The target is a pentapeptide repeat-containing protein from Amphritea, possibly a single domain of it. The binding site is made of loops, where hydrophobic and charged side chains lie among glycines and alanines.

Target sequence: LNGAKLIEAKLIEAELNGANLIEAELNGADLIRAYCIEANLIEAKLNGAFFAGADLTRASLQYADLTKADFLDATIVGVKVHNAVIERNSSKEVTKELLRMKQEQEEQPTLF

Starting sequence of the 72-residue helical minibinder: SSEELEERSDQAKEQMVAISNAPLSSADRRAQLEELKAALEELHEEAEGVDPDLARYVSRLIEYVQLKIAEQ

Backbone model:
């Protein structure tokens, strides 16, 4: 699914574990309760994507555009988010945790 | 106003999180989620003529709440 055009796609409860979604166009996609364990979303366009209840455990979101994305009740354990674009100072618990993870990961840059 | 409707959607999200985290029986949680769904349906109707992007967002939130009700 590398570079797939999925703008506003209906992906409710979709099985995307381990999927290759590098550079996918997912702006406005509906990903309610999608299974995205270890999904590769590097450089994905996720503006306004709706991840309510999604499982993003160990997903790769580096360099993704997550502006206005909603992570209500999402599972984000082990997510890689350095260099992703995320709204700052969100009052939402999961979005706050994503911002914390992003800052932590960017403070320990990889020399590799 | 559109700003008032957005605030109501934010409050609904906060309420949904609170319902999910509260030490409630399944029956009590279902009842509170049904009340929240009704409030969101009213919000959706109000938003449709005013703020189409918000109306679309609220319809997704209704769908999510409906799935949580089905889990109870």
């Amino acid at each position: 699914l590398n570079g797939a055009k999925l703008i506003e796609a209906k992906l409710i409860e979709a099985e995307l574990n381990g999927a290759n979604l590098i550079e996918a166009e997912l702006n406005g996609a509906d990903l309610i309760r999608a299974y995205c364990i270890e999904a590769n979303l590097i450089e994905a366009k996720l503006n306004g994507a709706f991840f309510a209840g999604a499982d993003l455990t160990r997903a790769s979101l580096q360099y993704a555009d997550l502006t206005k994305a909603d992570f209500l009740d999402a599972t984000i354990v082990g997510v890689k988010v350095h260099n992703a674009v995320i709204e700052r100072n969100s009052s939402k618990e999961v979005t706050k945790e994503l911002l914390r993870m992003k800052q932590e990961q960017e403070e320990q840059p990889t020399l590799f | 106003s559109s700003e008032e409707l957005e605030e109501r959607s934010d409050q609904a999200k906060e309420q949904m999180v609170a319902i999910s985290n509260a030490p409630l029986s399944s029956a009590d949680r279902r009842a509170q989620l049904e009340e929240l769904k009704a409030a969101l349906e009213e919000l959706h109707e109000e938003a449709e003529g005013v703020d189409p992007d918000l109306a679309r967002y609220v319809s997704r939130l209704i769908e999510y709440v409906q799935l949580k009700i089905a889990e109870q």

Every structure and effect described here is a model's prediction, plausible but untested by experiment.

At the start, the binder's third helix makes most of the contacts. Its Tyr57 and Arg60 lie against target Phe50, its Tyr64 against the patch around target Ala52 and Gly53, and its Glu71 pairs with target Arg33. From the first helix, Lys13 and Met16 reach target Leu72. Each round edits the best binder so far, called the template, and is compared with it.

Round 1 changes tyrosine 64 to asparagine and leucine 67 to methionine. The variant is predicted to bind far worse, and the template stays. Tyr64 had covered target Ile32, Arg33, Ala52, Gly53 and Leu72 while hydrogen bonding to Asp73, and Leu67 had touched target Arg33. The model now cannot place the binder reliably. Asparagine is probably too small to replace the ring, though the paired edits leave the cause open.

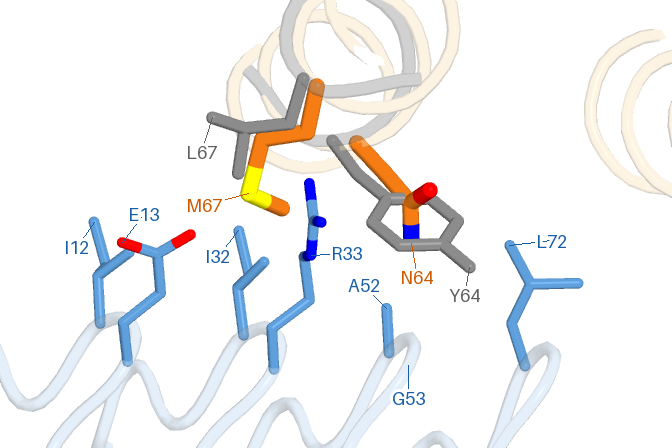
Tyrosine 64 to asparagine and leucine 67 to methionine, laid onto the template's pose near target Ile32, Arg33 and Leu72, with old side chains gray, new ones orange and target residues blue. These views use one predicted model apiece and draw its polar contacts as dashes; only those that persist from model to model count as bonds in the text.

Round 2 changes methionine 16 to phenylalanine and leucine 67 to methionine. The calculation favors this pair, which becomes the template. Phe16 keeps the contact with target Leu72, while the flexible Met67 reaches target Ile32 as well as Arg33. The added hydrophobic contact may outweigh a lost hydrogen bond from binder Arg56 to the backbone of target Gly28. Since Met67 is tolerated here, Asn64 is the likelier cause of the previous result.

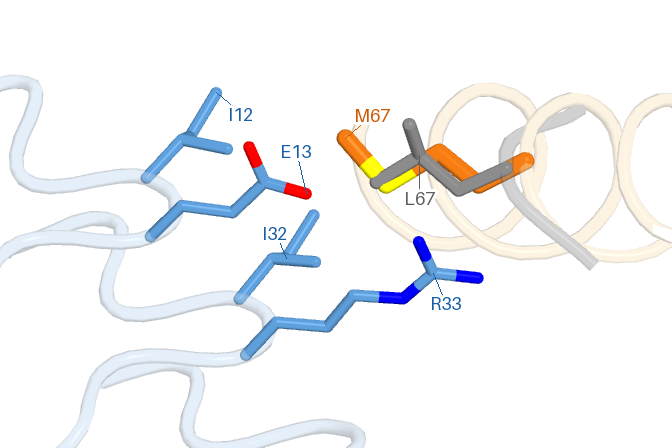
Leucine 67 to methionine, with target Ile12, Glu13, Ile32 and Arg33.

Round 3 changes lysine 13 to isoleucine and arginine 60 to valine. The modelled interaction gets weaker, and neither edit is kept. Lys13 had formed a salt bridge with target Asp70, whereas Ile13 only grazes target Leu72 and Lys92. Val60 rests against target Ile32 and Phe50 but cannot make arginine's hydrogen bonds to the backbone of Gly28 and Gly48. Binder Asp10 also loses its salt bridge to target Lys92. Any of these polar losses could contribute.

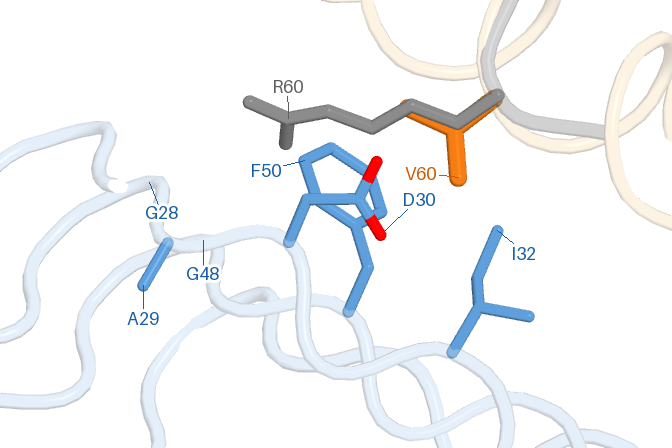
Arginine 60 to valine, with target Gly28, Ile32, Gly48 and Phe50.

Round 4 changes tyrosine 57 to asparagine and methionine 67 to leucine. Predicted binding is about the same, so the template stands. Tyr57 had leaned on target Phe50 and hydrogen bonded to Asp70, while Asn57 makes no lasting contact. Leu67 lets go of target Ile32. The contacts do not explain why these losses cost so little.

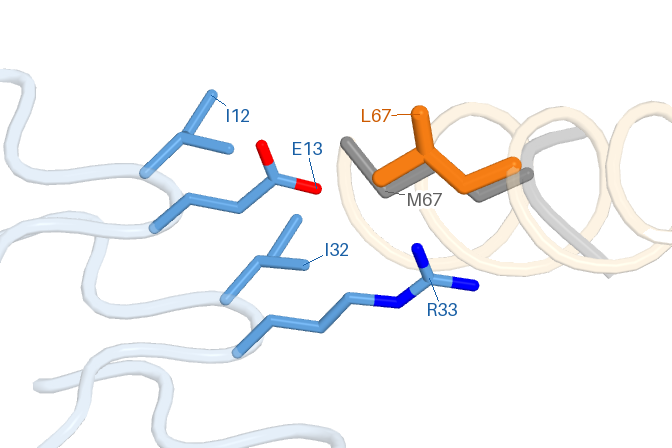
Methionine 67 to leucine, with target Ile32 and Arg33.

Round 5 changes glutamate 63 to leucine and glutamate 71 to aspartate. This design is predicted to bind more tightly, and both edits carry forward. Glu63 had held a negative charge near target Asp30. Leu63 removes it and keeps the contact with target Ile32, and binder Arg60 now forms a salt bridge with that same Asp30. The shorter Asp71 still pairs with target Arg33. Relief of repulsion is a reasonable explanation, although neither edit is tested alone.

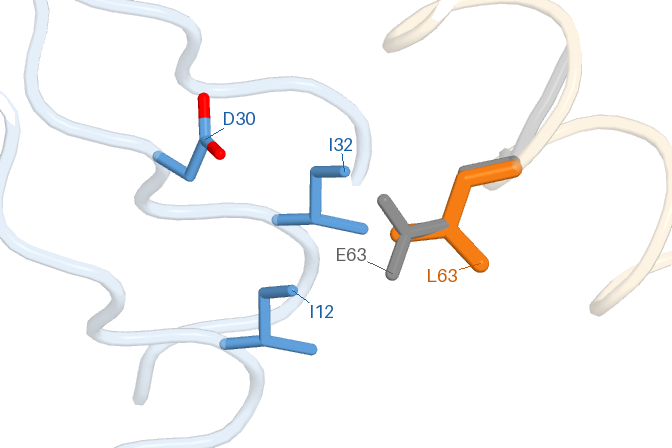
Glutamate 63 to leucine, with target Ile12, Asp30 and Ile32.

Round 6 changes arginine 60 to aspartate and tyrosine 64 to phenylalanine. The pair is strongly disfavored by the calculation and is dropped. No dependable bound arrangement emerges. Arg60 had paired with target Asp30 and bonded to the backbone of Gly48, and an aspartate would bring a like charge instead. Phenylalanine lacks the hydroxyl that linked Tyr64 to target Asp73.

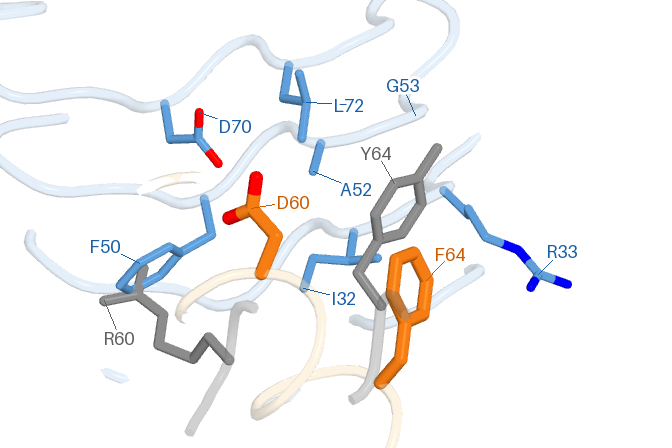
Arginine 60 to aspartate and tyrosine 64 to phenylalanine, with target Phe50, Ala52, Gly53 and Leu72.

Round 7 changes arginine 60 to leucine. Binding is predicted to be far weaker, and the template is unchanged. This edit alone leaves the binder's position uncertain. Leucine could in principle cover target Phe50, but it offers nothing to Asp30 or the Gly48 backbone, which suggests that arginine's charged, hydrogen-bonding tip matters.

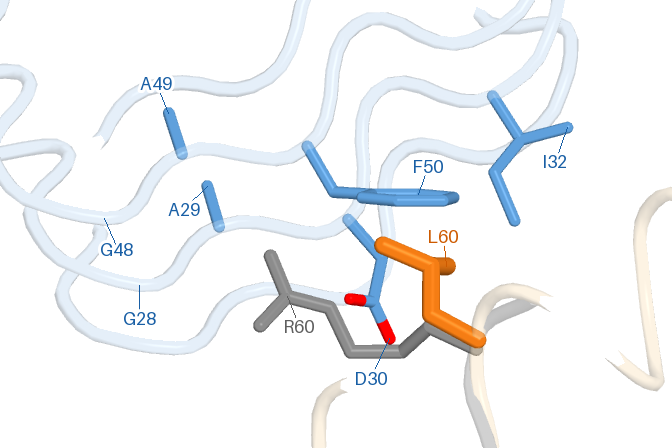
Arginine 60 to leucine, laid onto the template's pose near target Asp30, Gly48 and Phe50.

Round 8 changes phenylalanine 16 to glutamate and methionine 67 to phenylalanine. The modelled interaction gets stronger, making this the new template. Phe67 keeps methionine's contacts with target Glu13, Ile32 and Arg33 and adds Ile12, as might be expected of a broad ring. Glu16 gives up target Leu72 and sits near the like charge of Asp73. The contacts point toward Phe67 as the benefit, but the two effects are not separated.

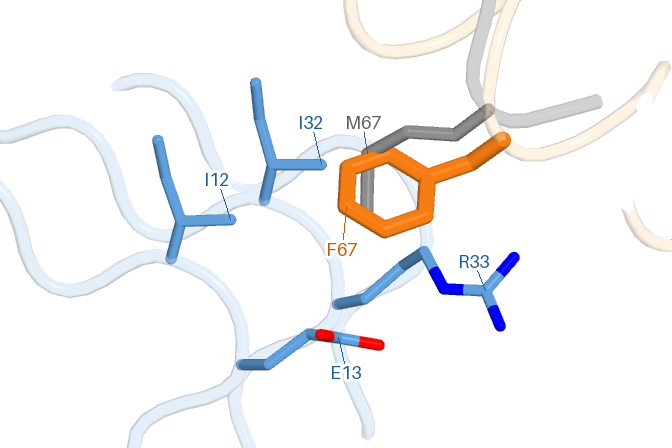
Methionine 67 to phenylalanine, with target Ile12, Glu13, Ile32 and Arg33.

Round 9 changes glutamate 16 to methionine and tyrosine 64 to phenylalanine. The result is predicted to bind worse and is set aside. Met16 regains target Leu72, and Phe64 covers the same surface as tyrosine but loses the hydrogen bond to target Asp73. Binder Lys68 pairs with that aspartate instead. The missing hydroxyl may be the cost, though the edit at 16 could share in it.

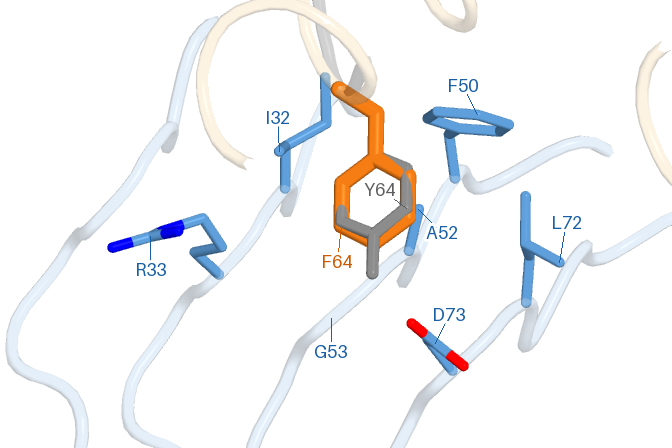
Tyrosine 64 to phenylalanine, with target Ala52, Gly53, Leu72 and Asp73.

Round 10 changes tyrosine 64 to leucine. The calculation disfavors it heavily, so Tyr64 remains. With both ring and hydroxyl gone, the model finds no convincing placement. A flat ring probably fits over the small target residues Ala52 and Gly53 in a way that a branched chain cannot, and leucine has no means of bonding to Asp73.

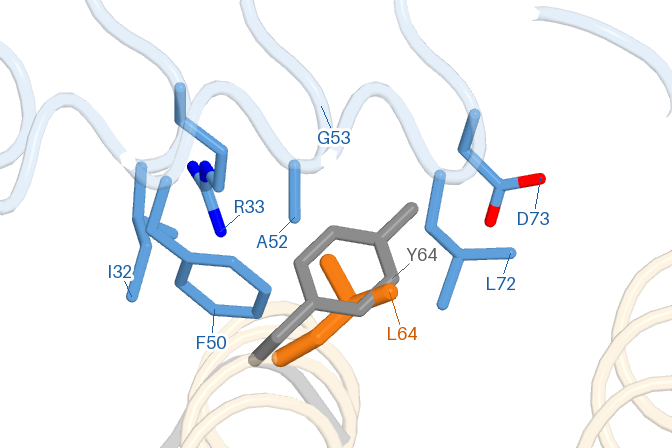
Tyrosine 64 to leucine, with target Ala52, Gly53, Leu72 and Asp73.

Round 11 changes phenylalanine 67 to methionine and aspartate 71 to tryptophan. The variant is predicted to bind much more weakly and is discarded. Met67 still meets target Ile12, Glu13 and Ile32, but not Arg33. Trp71 trades the salt bridge to that arginine for a glancing contact. Both edits thus loosen the hold on target Arg33, which may account for the drop.

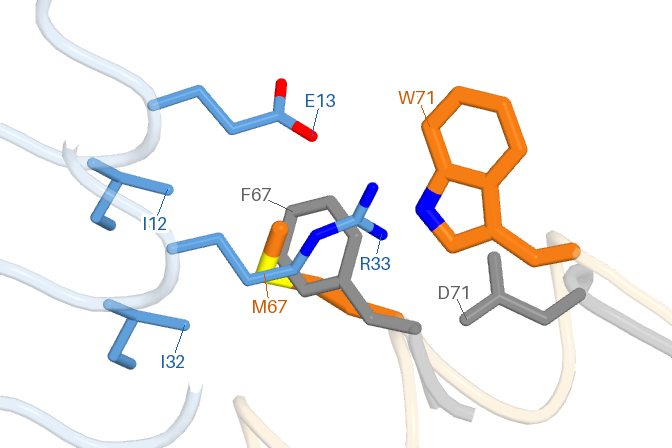
Phenylalanine 67 to methionine and aspartate 71 to tryptophan, with target Ile12, Glu13, Ile32 and Arg33.

Round 12 changes arginine 60 to valine. The modelled interaction gets far weaker, and the template keeps its arginine. Valine cannot supply the bonds to target Asp30 and Gly48, and the binder has no well-defined position. In round 3 a Val60 design did stay in place, so the size of the penalty seems to depend on the rest of the sequence.

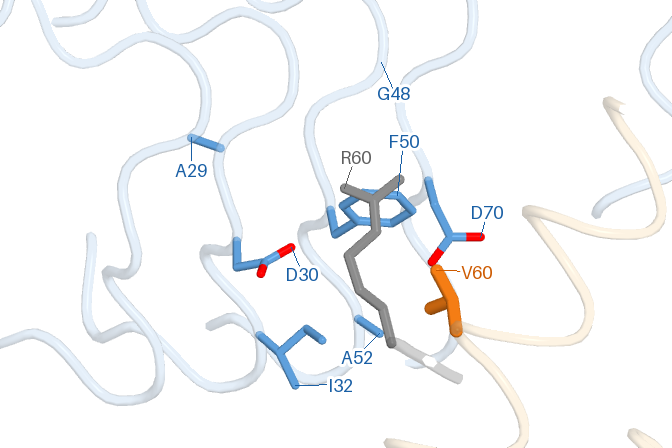
Arginine 60 to valine, with target Asp30, Gly48 and Phe50.

Round 13 changes lysine 13 to histidine and glutamate 16 to arginine. This combination is disfavored by the calculation and is not adopted. His13 replaces the salt bridge to target Asp70 with a hydrogen bond, while Arg16 turns the repulsion from target Asp73 into a salt bridge. That looks like a fair exchange, and the contacts give no clear reason for the loss.

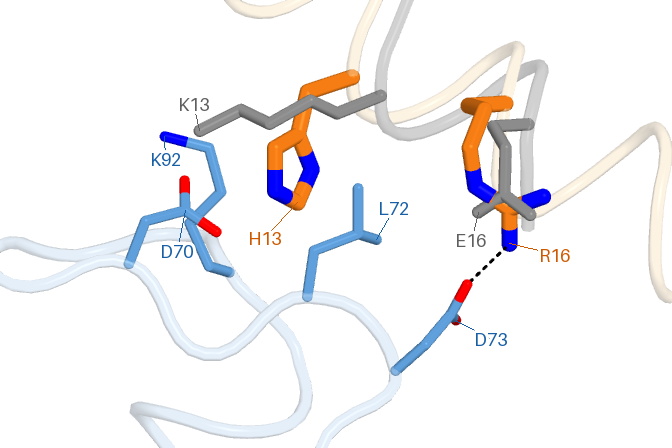
Lysine 13 to histidine and glutamate 16 to arginine, with target Asp70, Leu72, Asp73 and Lys92.

Round 14 changes arginine 56 to asparagine and arginine 60 to valine. Predicted binding is far worse, leaving the template as it is. Arg56 had only brushed target Glu8, whereas Arg60 had engaged Asp30, Gly48 and Phe50. The model cannot settle on a complex. Val60 alone has the same effect, so little can be learned about Asn56.

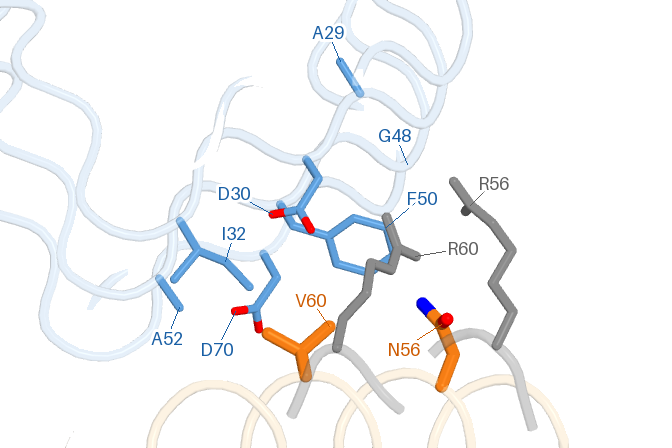
Arginine 56 to asparagine and arginine 60 to valine, with target Asp30, Gly48 and Phe50.

Round 15 changes leucine 61 to histidine and aspartate 71 to threonine. The calculation strongly disfavors the pair, and neither is retained. Leu61 had lightly touched target Phe50 and Leu72, and His61 lies against Leu72. Neutral Thr71 loses the salt bridge to target Arg33 and finds no stable partner. That shared loss with round 11 suggests the acid matters, although a polar histidine among hydrophobic neighbors may also hurt.

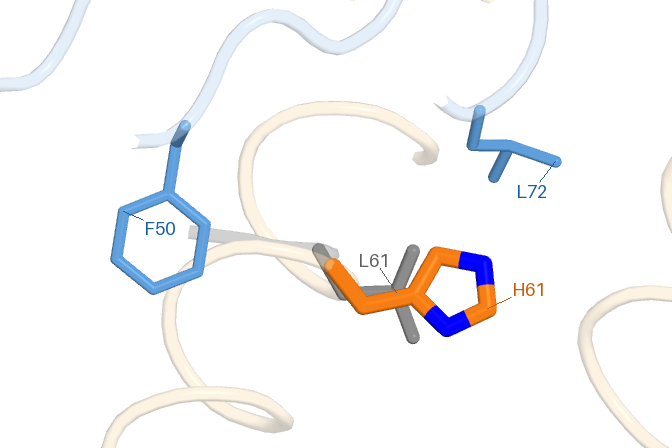
Leucine 61 to histidine, with target Phe50 and Leu72.

Round 16 changes tyrosine 57 to histidine. The design is predicted to bind better and takes over as the template. Like tyrosine, histidine lies against target Phe50 and Asp70 and hydrogen bonds to the latter. Binder Arg60, meanwhile, loses its salt bridge to target Asp30. The smaller ring may fit more comfortably, but the contacts do not reveal the source of the gain.

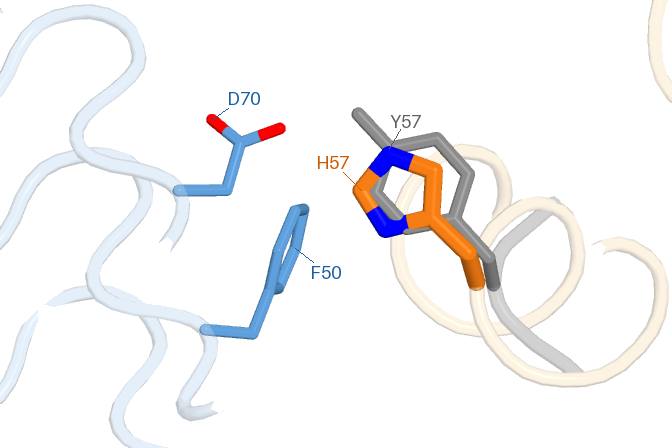
Tyrosine 57 to histidine, with target Phe50 and Asp70.

Round 17 changes lysine 13 to glutamate. The modelled interaction gets stronger, and the edit joins the template. Lys13 had been attracted to target Asp70 and repelled by Lys92. Binder Glu13 reverses this, pairing with target Lys92 and sitting near Asp70, while still touching Leu72. Binder Arg60 also gains a hydrogen bond to the backbone of target Ala29. Lys92 appears to be the more useful charge partner for this position.

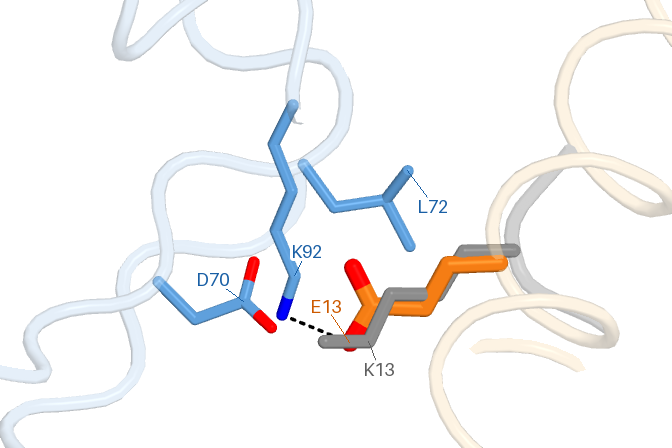
Lysine 13 to glutamate, with target Asp70, Leu72 and Lys92.

Round 18 changes arginine 60 to tyrosine and phenylalanine 67 to lysine. The variant is predicted to bind far more weakly, so the template is kept. No trustworthy placement is found. Tyrosine is unlikely to reproduce arginine's hydrogen bonds to the backbone of target Gly28, Ala29 and Gly48. Lysine would replace a ring on target Ile12 and Ile32 with a positive charge beside Arg33. Either edit could be responsible.

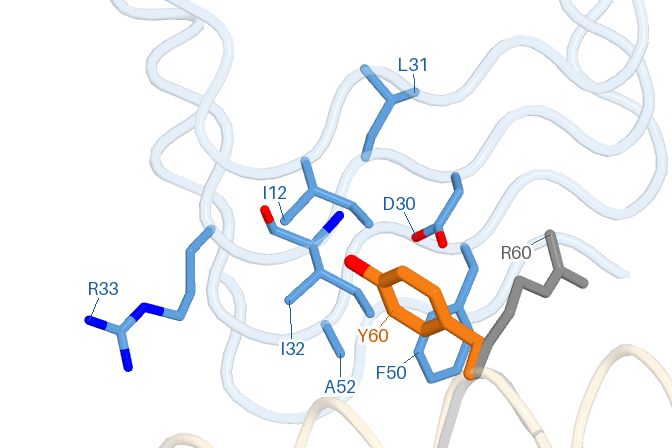
Arginine 60 to tyrosine, laid onto the template's pose near target Asp30, Ile32 and Phe50.

The best design overall is the template from round 17, which is predicted to bind far better than the start, with a confidently modelled interface. It differs from the start by carrying Glu13, Glu16, His57, Leu63, Phe67 and Asp71.

Final sequence: SSEELEERSDQAEEQEVAISNAPLSSADRRAQLEELKAALEELHEEAEGVDPDLARHVSRLILYVQFKIADQ

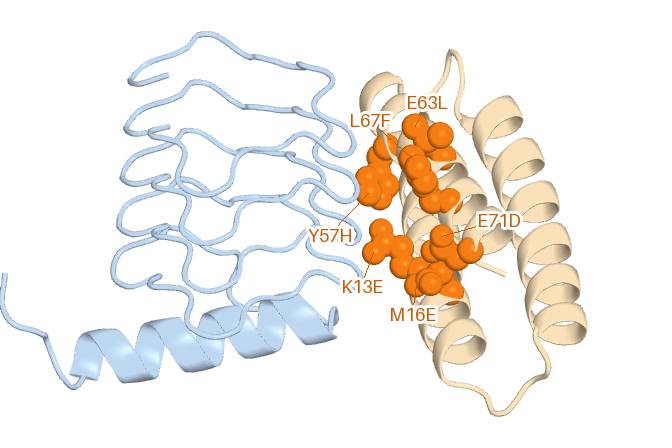
The whole final complex, with the target pale blue, the binder pale orange and the side chains that differ from the start as orange spheres.

The predictions favor an interface built around binder Arg60 and Tyr64. Arginine at 60 lies against target Phe50 and hydrogen bonds to the loop backbone at Gly28, Ala29 and Gly48. Tyrosine at 64 lays a ring over target Ala52, Gly53 and Leu72 and offers its hydroxyl to Asp73. Every variant that replaces either one is disfavored.

Around this core, the calculation favors histidine at binder position 57, beside target Phe50 and Asp70, and glutamate at 13, facing target Lys92. Both are supported by single edits. Paired edits suggest leucine at 63 against target Ile32, a large hydrophobic ring at 67 over target Ile12 and Ile32, and an acid at 71 for target Arg33. Position 16 shows no clear requirement. The predictions argue against aliphatic substitutes at 60 or 64 and, less firmly, against a negative charge at 63 near target Asp30 or a neutral side chain at 71.